The target is a carrier domain-containing protein from Streptomyces.

Target sequence: MDRAQMVESIGKAVAAMVPYSDTPVDEGKRLFEDLGLDSTSIVELMIDLEDNAGVVVDTDAIEPDVFETVGSLVDFLMRGLPAER

Starting nanobody, numbered sequentially along its chain: QVQLVESGGALVQPGGSLRLSCAASGFNDIILAERWYRQAPGKEREWVAGILTYNGRTSYEDSVEGRFTISRDDARNTVYLQMNSLKPEDTAVYYCAALAIDPSGTAASYWGQGTQVTVSS

Backbone model:
Amino acid sequence: MDRAQMVESIGKAVAAMVPYSDTPVDEGKRLFEDLGLDSTSIVELMIDLEDNAGVVVDTDAIEPDVFETVGSLVDFLMRGLPAER
Amino acid sequence: QVQLVESGGALVQPGGSLRLSCAASGFNDIILAERWYRQAPGKEREWVAGILTYNGRTSYEDSVEGRFTISRDDARNTVYLQMNSLKPEDTAVYYCAALAIDPSGTAASYWGQGTQVTVSS
Repeated sequence: MDRAQMVESIGKAVAAMVPYSDTPVDEGKRLFEDLGLDSTSIVELMIDLEDNAGVVVDTDAIEPDVFETVGSLVDFLMRGLPAER
Repeated sequence: QVQLVESGGALVQPGGSLRLSCAASGFNDIILAERWYRQAPGKEREWVAGILTYNGRTSYEDSVEGRFTISRDDARNTVYLQMNSLKPEDTAVYYCAALAIDPSGTAASYWGQGTQVTVSS
């Protein structure tokens, strides 16, 4: 999975959680302030990404700054993917 | 904000067992991950084990895998570290830590004050 595919996966999950929003999902968007997520929806997002995008979250590496923007979340998740070919 | 309190540290003989507890409290925060760290005298704090609260996935530092088990009781908002086959090298202050998100979307890491485990004959 490449970076653009990860952004798309986040976008699909966000659309399911905030169906009334027309806000485009791109790397610059802040998860809470721009996309309207809350702490409960962050939990749902992480579950969805692990179930549907093949993400494995490293328990010792997840840090607070991961949740600032779509881009910071993608940066973290890409580090958790197996080496690609 | 989240408050963490460790308990269960004790003096135990080599080969013995202990269970550490870390009780979490906090208004309106959601905990995403909990971890145990330890710090032996004269050494840097090191990660020991972790658990993701939302799917229960666990991981362990190599030297404790197979001997230590992290688990979580959601009803009590408490995480445990079951330590078996203890060795003198496991002597340390054990800290729990949590990654939490408050309702405004601010994420932060929180730490307990530590509990002493001593493994000695």

Every structure and outcome here is a computed prediction, with no measurement behind it.

## Candidate 1

What happens when L99K puts a charge in the binder's CDR3 loop?

Prediction: L99K is inferior by the score. Leucine rests against target I62, E63 and P64. Lysine, in a different pose, instead meets target I47, hydrogen-bonds to T59 and forms a salt bridge with D60. These contacts apparently cannot replace the original packing, and the starting sequence remains the working design.

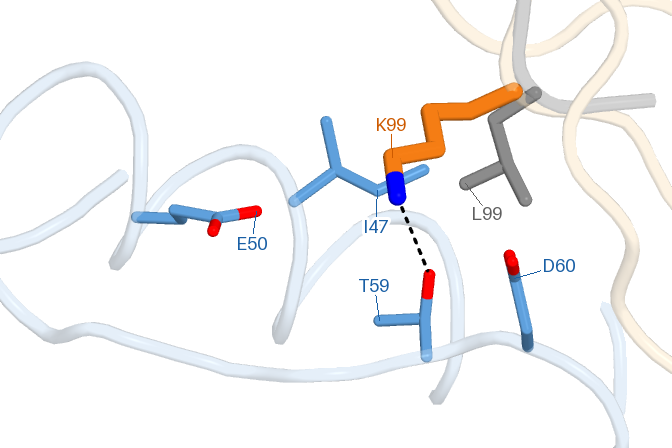
L99K by target I47, E50, T59 and D60, with the old binder overlaid on the new pose (old side chain gray, new orange, target blue). The close-ups each come from a single predicted structure, whose polar contacts are dashed; the description keeps to bonds found in a majority of the models.

## Candidate 2

How does G50K/I101L, spanning CDR2 and CDR3, fare?

Prediction: G50K/I101L comes out about level and is not kept. Where glycine only grazed target T59, lysine pairs with target D60. Binder L101 retains target S39, I42 and F67 but loses F32. The pose shifts, and gains and losses may cancel.

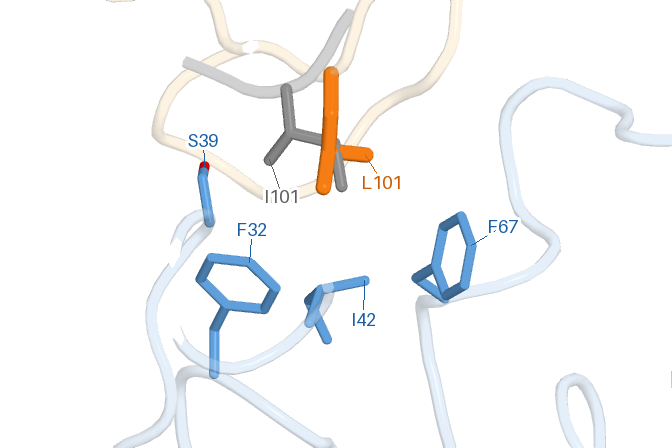
I101L among target F32, S39, I42 and F67.

## Candidate 3

What follows from trimming CDR2 side chains with L52T/Y54F/R57S?

Prediction: L52T/Y54F/R57S comes out far behind, with no reliable pose. Previously, binder L52 lay against target V57 and T59, while binder Y54 and R57 made a hydrogen bond and a salt bridge, respectively, with target E50. Disturbing all of these together may be too much.

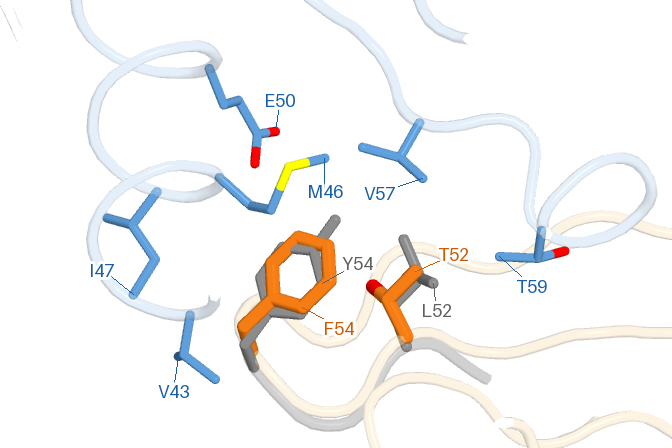
Y54F and L52T near target V43, M46, I47, E50, V57 and T59.

## Candidate 4

Does the flexible methionine of L99M make a difference?

Prediction: L99M roughly ties with the working design, so leucine stays. Methionine keeps target I62, E63 and P64 and adds F67, while binder S109 gains a hydrogen bond to target E63. Either hydrophobic side chain seems to suit this patch.

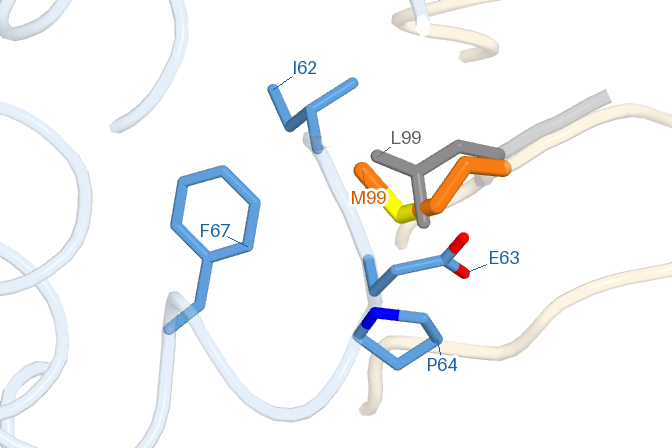
L99M beside target I62, E63, P64 and F67.

## Candidate 5

What do the larger side chains of A33V/S59Q do?

Prediction: A33V/S59Q comes out ahead and becomes the working design. In CDR1, alanine hardly reached target I62, whereas valine packs against both T59 and I62. In CDR2, glutamine preserves serine's hydrogen bond to target T59, rests against that residue and also bonds to the backbone of target V57 and T59. Better filling, longer polar reach or both could be responsible.

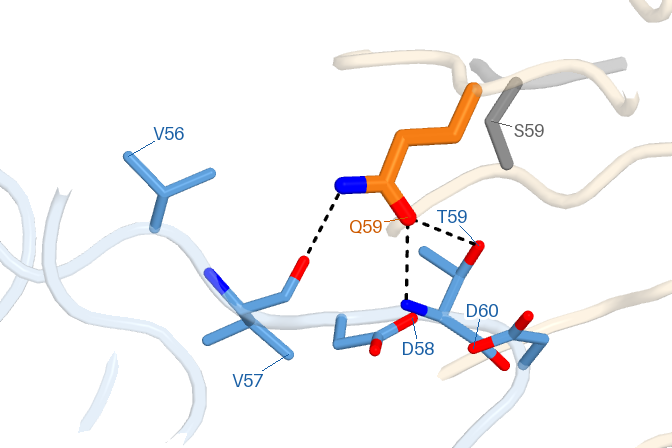
S59Q along target V56, V57, D58, T59 and D60.

## Candidate 6

How does a more hydrophobic CDR2, through Y54L/Q59F, compare?

Prediction: By the score, Y54L/Q59F is far inferior, and its placement is uncertain. Leucine lacks the hydroxyl that binder Y54 offered target E50, and phenylalanine cannot reproduce glutamine's bonds to the backbone of target V57 and T59. Either loss could matter.

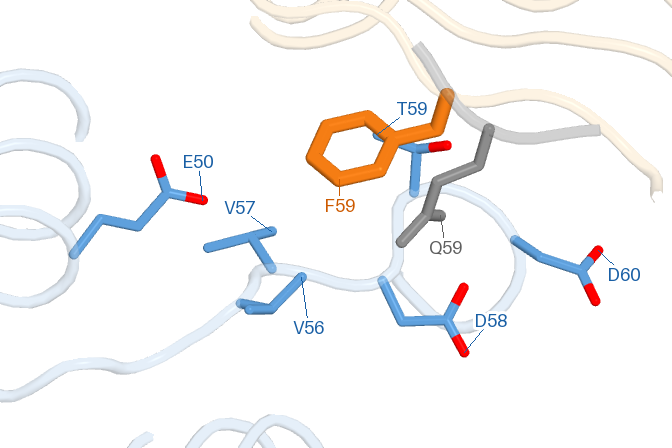
Q59F with target E50 and V56 through D60.

## Candidate 7

What results from adding rings and removing a methyl group in I51F/Q59Y/A108G?

Prediction: I51F/Q59Y/A108G comes out far behind and yields no trustworthy pose. Binder I51 and A108 only brushed target T59 and P64, respectively. Losing the backbone bonds of binder Q59 is therefore a plausible cause, although the other changes could disturb the nanobody's own loops.

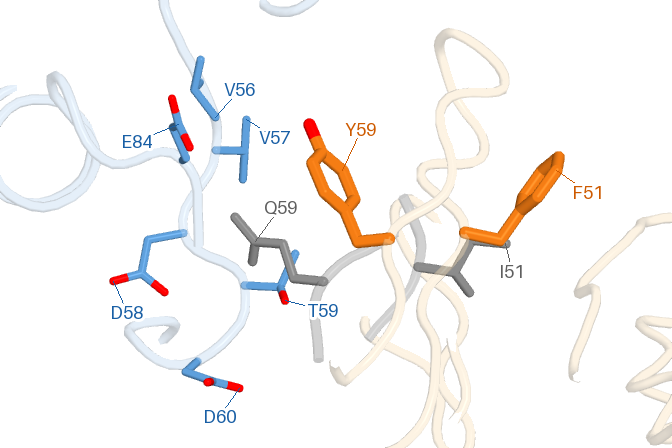
Q59Y and I51F near target V56 through D60 and E84.

## Candidate 8

What about G50T/P103Y, at positions with little target contact?

Prediction: G50T/P103Y is far inferior by the score, with no dependable pose. Binder G50 skimmed target T59, and binder P103 skimmed target S39, so lost contacts explain little. Glycine and proline may matter here for backbone shape.

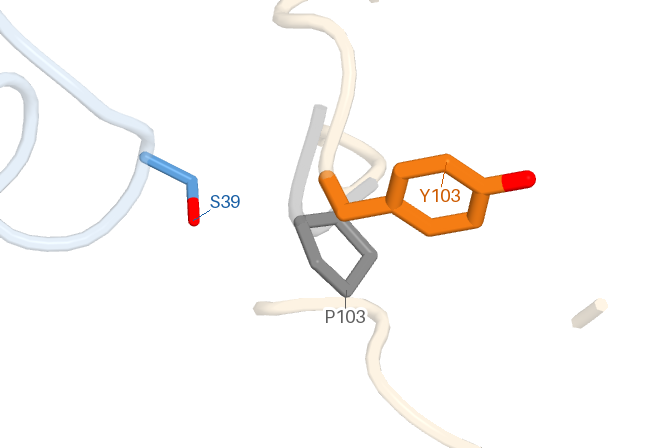
P103Y next to target S39.

## Candidate 9

How does stiffening CDR3 with G105P play out?

Prediction: G105P is superior by the score and joins the working design. Glycine scarcely met target F32, while proline sits against F32 and D38. Elsewhere, binder R35 gains packing with target T59 and a salt bridge with E63, and binder Y54 reaches target V43. The proline ring probably supplies nonpolar surface while steadying the loop.

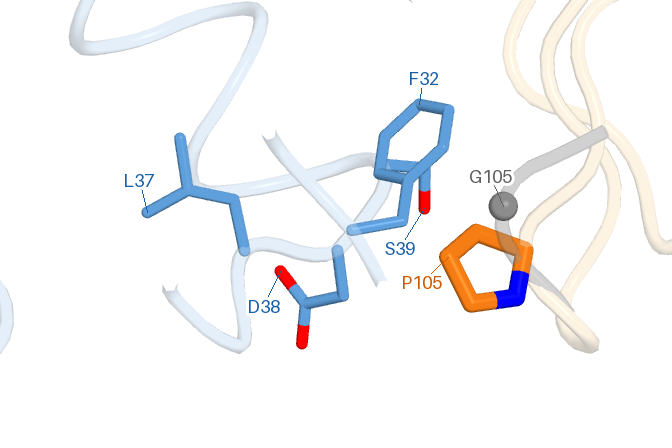
G105P by target F32, L37, D38 and S39.

## Candidate 10

Does the positive charge of L52K suit this acidic target?

Prediction: L52K comes out far behind. Leucine's packing against target V57 and T59 gives way to a salt bridge with target E50 and a bond to the V57 backbone. The pose shifts, and binder V33 and R35 lose contacts with target I62. The charge pair seems poor compensation for that disrupted fit.

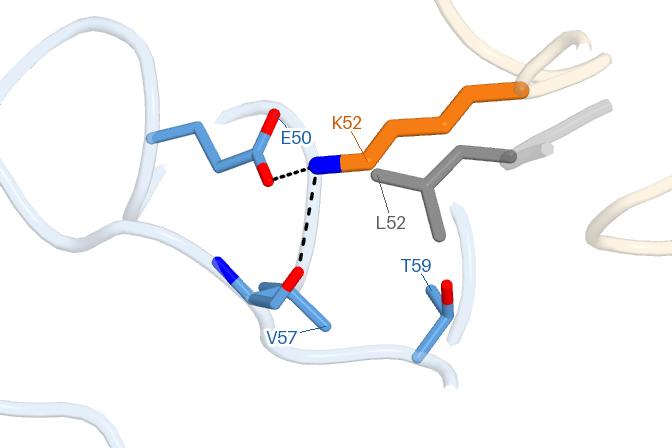
L52K near target E50, V57 and T59.

## Candidate 11

Where does L52Y/L99I, replacing a pair of leucines, land?

Prediction: L52Y/L99I comes out behind. Tyrosine still lies against target V57 and T59 and adds bonds to the V57 and D58 backbone, but binder Q59 loses its own bond to target V57. Isoleucine keeps target P64 while giving up I62, E63 and F67. Either disturbance could account for the drop.

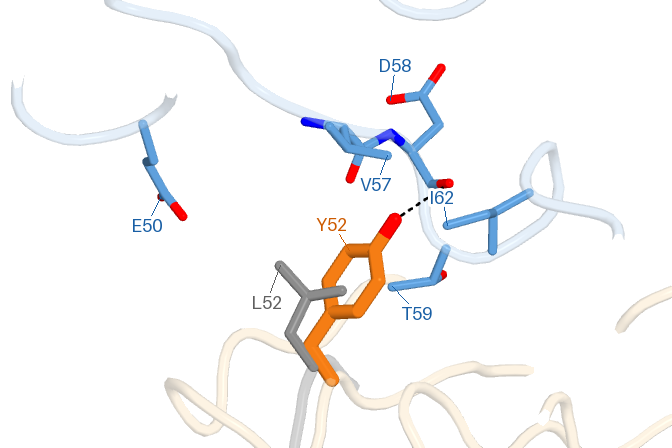
L52Y amid target E50, V57, D58, T59 and I62.

## Candidate 12

What does an aromatic ring do in L99Y?

Prediction: The score rates L99Y far inferior. Tyrosine holds target I62 and F67 but loses leucine's contacts with E63 and P64. Binder Q59 also loses its bond to target V57, and binder P105 leaves target D38. The ring may be too bulky to fit without unsettling distant contacts.

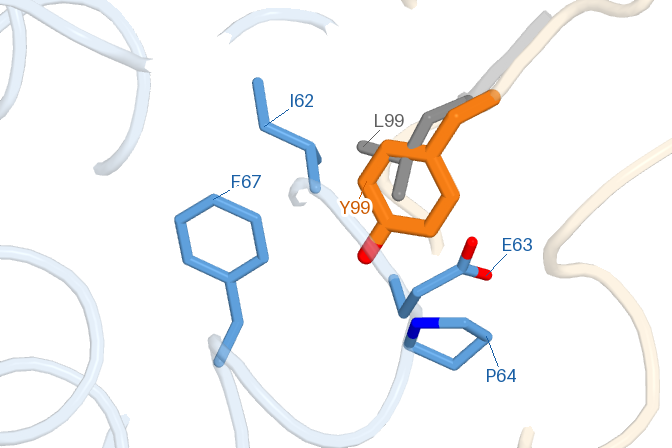
L99Y with target I62, E63, P64 and F67.

## Candidate 13

How do histidine and methionine combine in L52H/L99M?

Prediction: Together, L52H/L99M comes out far behind, although both residues keep the leucines' packing partners. Histidine bonds to the backbone of target V57, and binder Q59 stops doing so. Because L99M alone was neutral in the starting design, suspicion falls on the polar histidine, but the contacts hardly explain so large a drop.

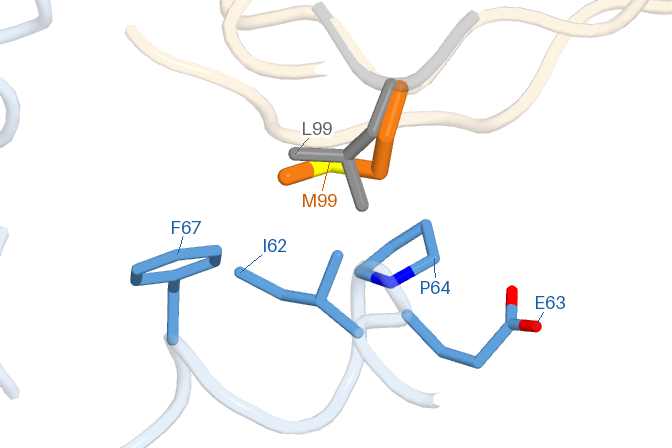
L99M facing target I62, E63, P64 and F67.

## Candidate 14

What if R35A/P105F shrinks one side chain and enlarges another?

Prediction: R35A/P105F is inferior by the score. Alanine gives up arginine's bonds to the backbone of target T59 and I62, along with its salt bridge to E63. Phenylalanine meets target F32 and D38 as proline did. The missing arginine is a likely cause, though a looser CDR3 could contribute.

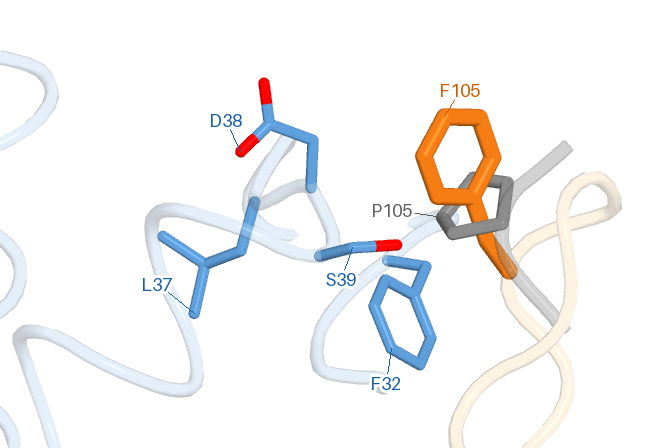
P105F beside target F32, L37, D38 and S39.

## Candidate 15

What is the effect of removing a CDR2 charge with R57V?

Prediction: R57V comes out about even and is not adopted. Arginine's salt bridge with target E50 disappears, and valine finds no lasting partner. That bridge seems to add little, perhaps because water competes for both charges.

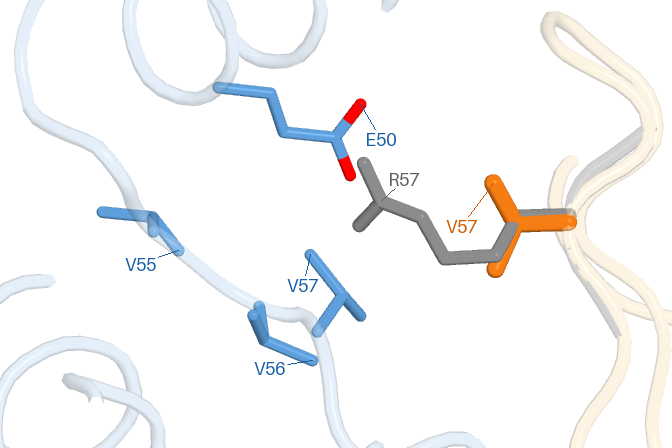
R57V near target E50, V55, V56 and V57.

## Candidate 16

How does Y54F, which removes only a hydroxyl, perform alone?

Prediction: Y54F is essentially level by the score, and tyrosine stays. Phenylalanine keeps target M46 and I47 but loses V43 and the hydrogen bond to E50. The hydroxyl thus looks dispensable while a ring still covers this hydrophobic helix face.

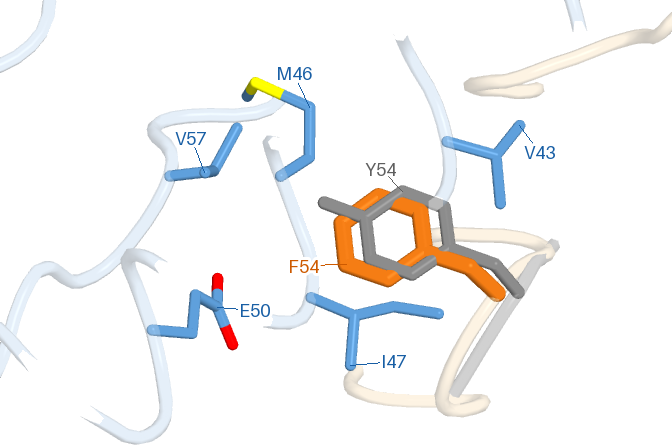
Y54F by target V43, M46, I47, E50 and V57.

## Candidate 17

What happens when V33W enlarges this CDR1 position further?

Prediction: V33W comes out far behind. Valine touched target T59 and I62, whereas tryptophan engages only I62, adding a bond to its backbone. Binder Q59 loses its bond to target V57, and binder S109 its bond to target E63. A space that accommodates valine is probably crowded by tryptophan.

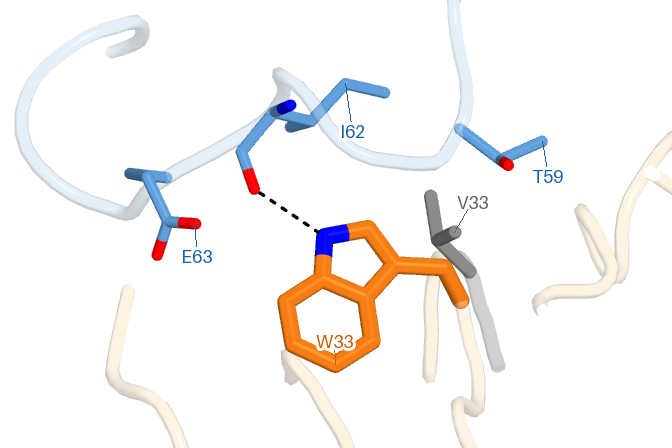
V33W among target T59, I62 and E63.

## Candidate 18

How does N55S/A108Y/S109D, across CDR2 and CDR3, compare?

Prediction: N55S/A108Y/S109D comes out ahead and becomes the working design. Serine drops asparagine's hydrogen bond to target E50, and tyrosine, like alanine, only brushes target P64. Aspartate stays against target P64 but loses the bond to E63, which also parts from binder R35.

The gains appear elsewhere: binder framework residues Y37 and W47 hydrogen-bond to the target's D60 backbone and T59, respectively, and binder Y54 leans on target E50. A subtle resettling may explain the result, but no individual change can be credited.

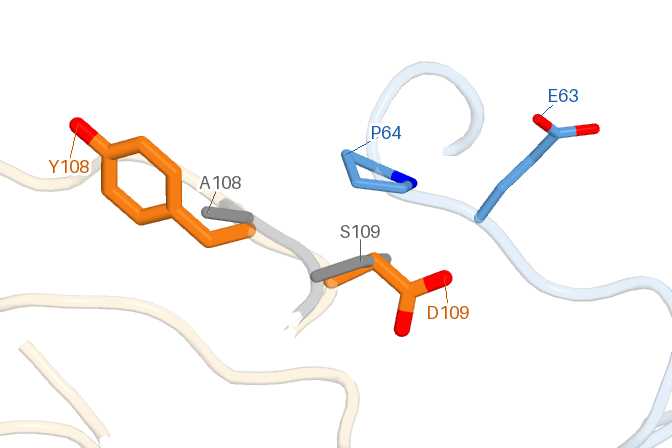
S109D and A108Y beside target E63 and P64.

## What the predictions favor

The best design overall carries A33V/N55S/S59Q/G105P/A108Y/S109D and comes out far ahead of the start in the prediction, with a confidently modelled interface.

Final sequence: QVQLVESGGALVQPGGSLRLSCAASGFNDIILVERWYRQAPGKEREWVAGILTYSGRTQYEDSVEGRFTISRDDARNTVYLQMNSLKPEDTAVYYCAALAIDPSPTAYDYWGQGTQVTVSS

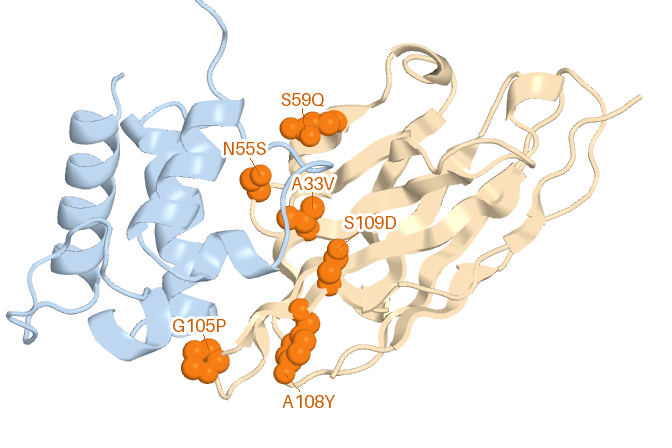
The whole final complex, with the target pale blue, the binder pale orange and side chains that differ from the start as orange spheres.

The predictions favor a binder that grips the target loop from V57 to I62 through its backbone. Long polar side chains, binder R35 and Q59, supply the hydrogen bonds, while modest hydrophobic ones, V33 and L52, pack alongside. Leucine at binder position 99, or methionine in the starting design, suits the patch of target I62, P64 and F67. An aromatic ring at binder position 54 covers target M46 and I47, and binder I101 and P105 cover the area around target F32.

The changes to avoid are bulky rings at binder positions 33 and 99, and lysine at 52 or 99. Rings at binder position 59 and other replacements for L52 also fare poorly, though they appear only alongside other changes. Despite the target's acidity, the predictions favor close fit and backbone hydrogen bonds over extra salt bridges.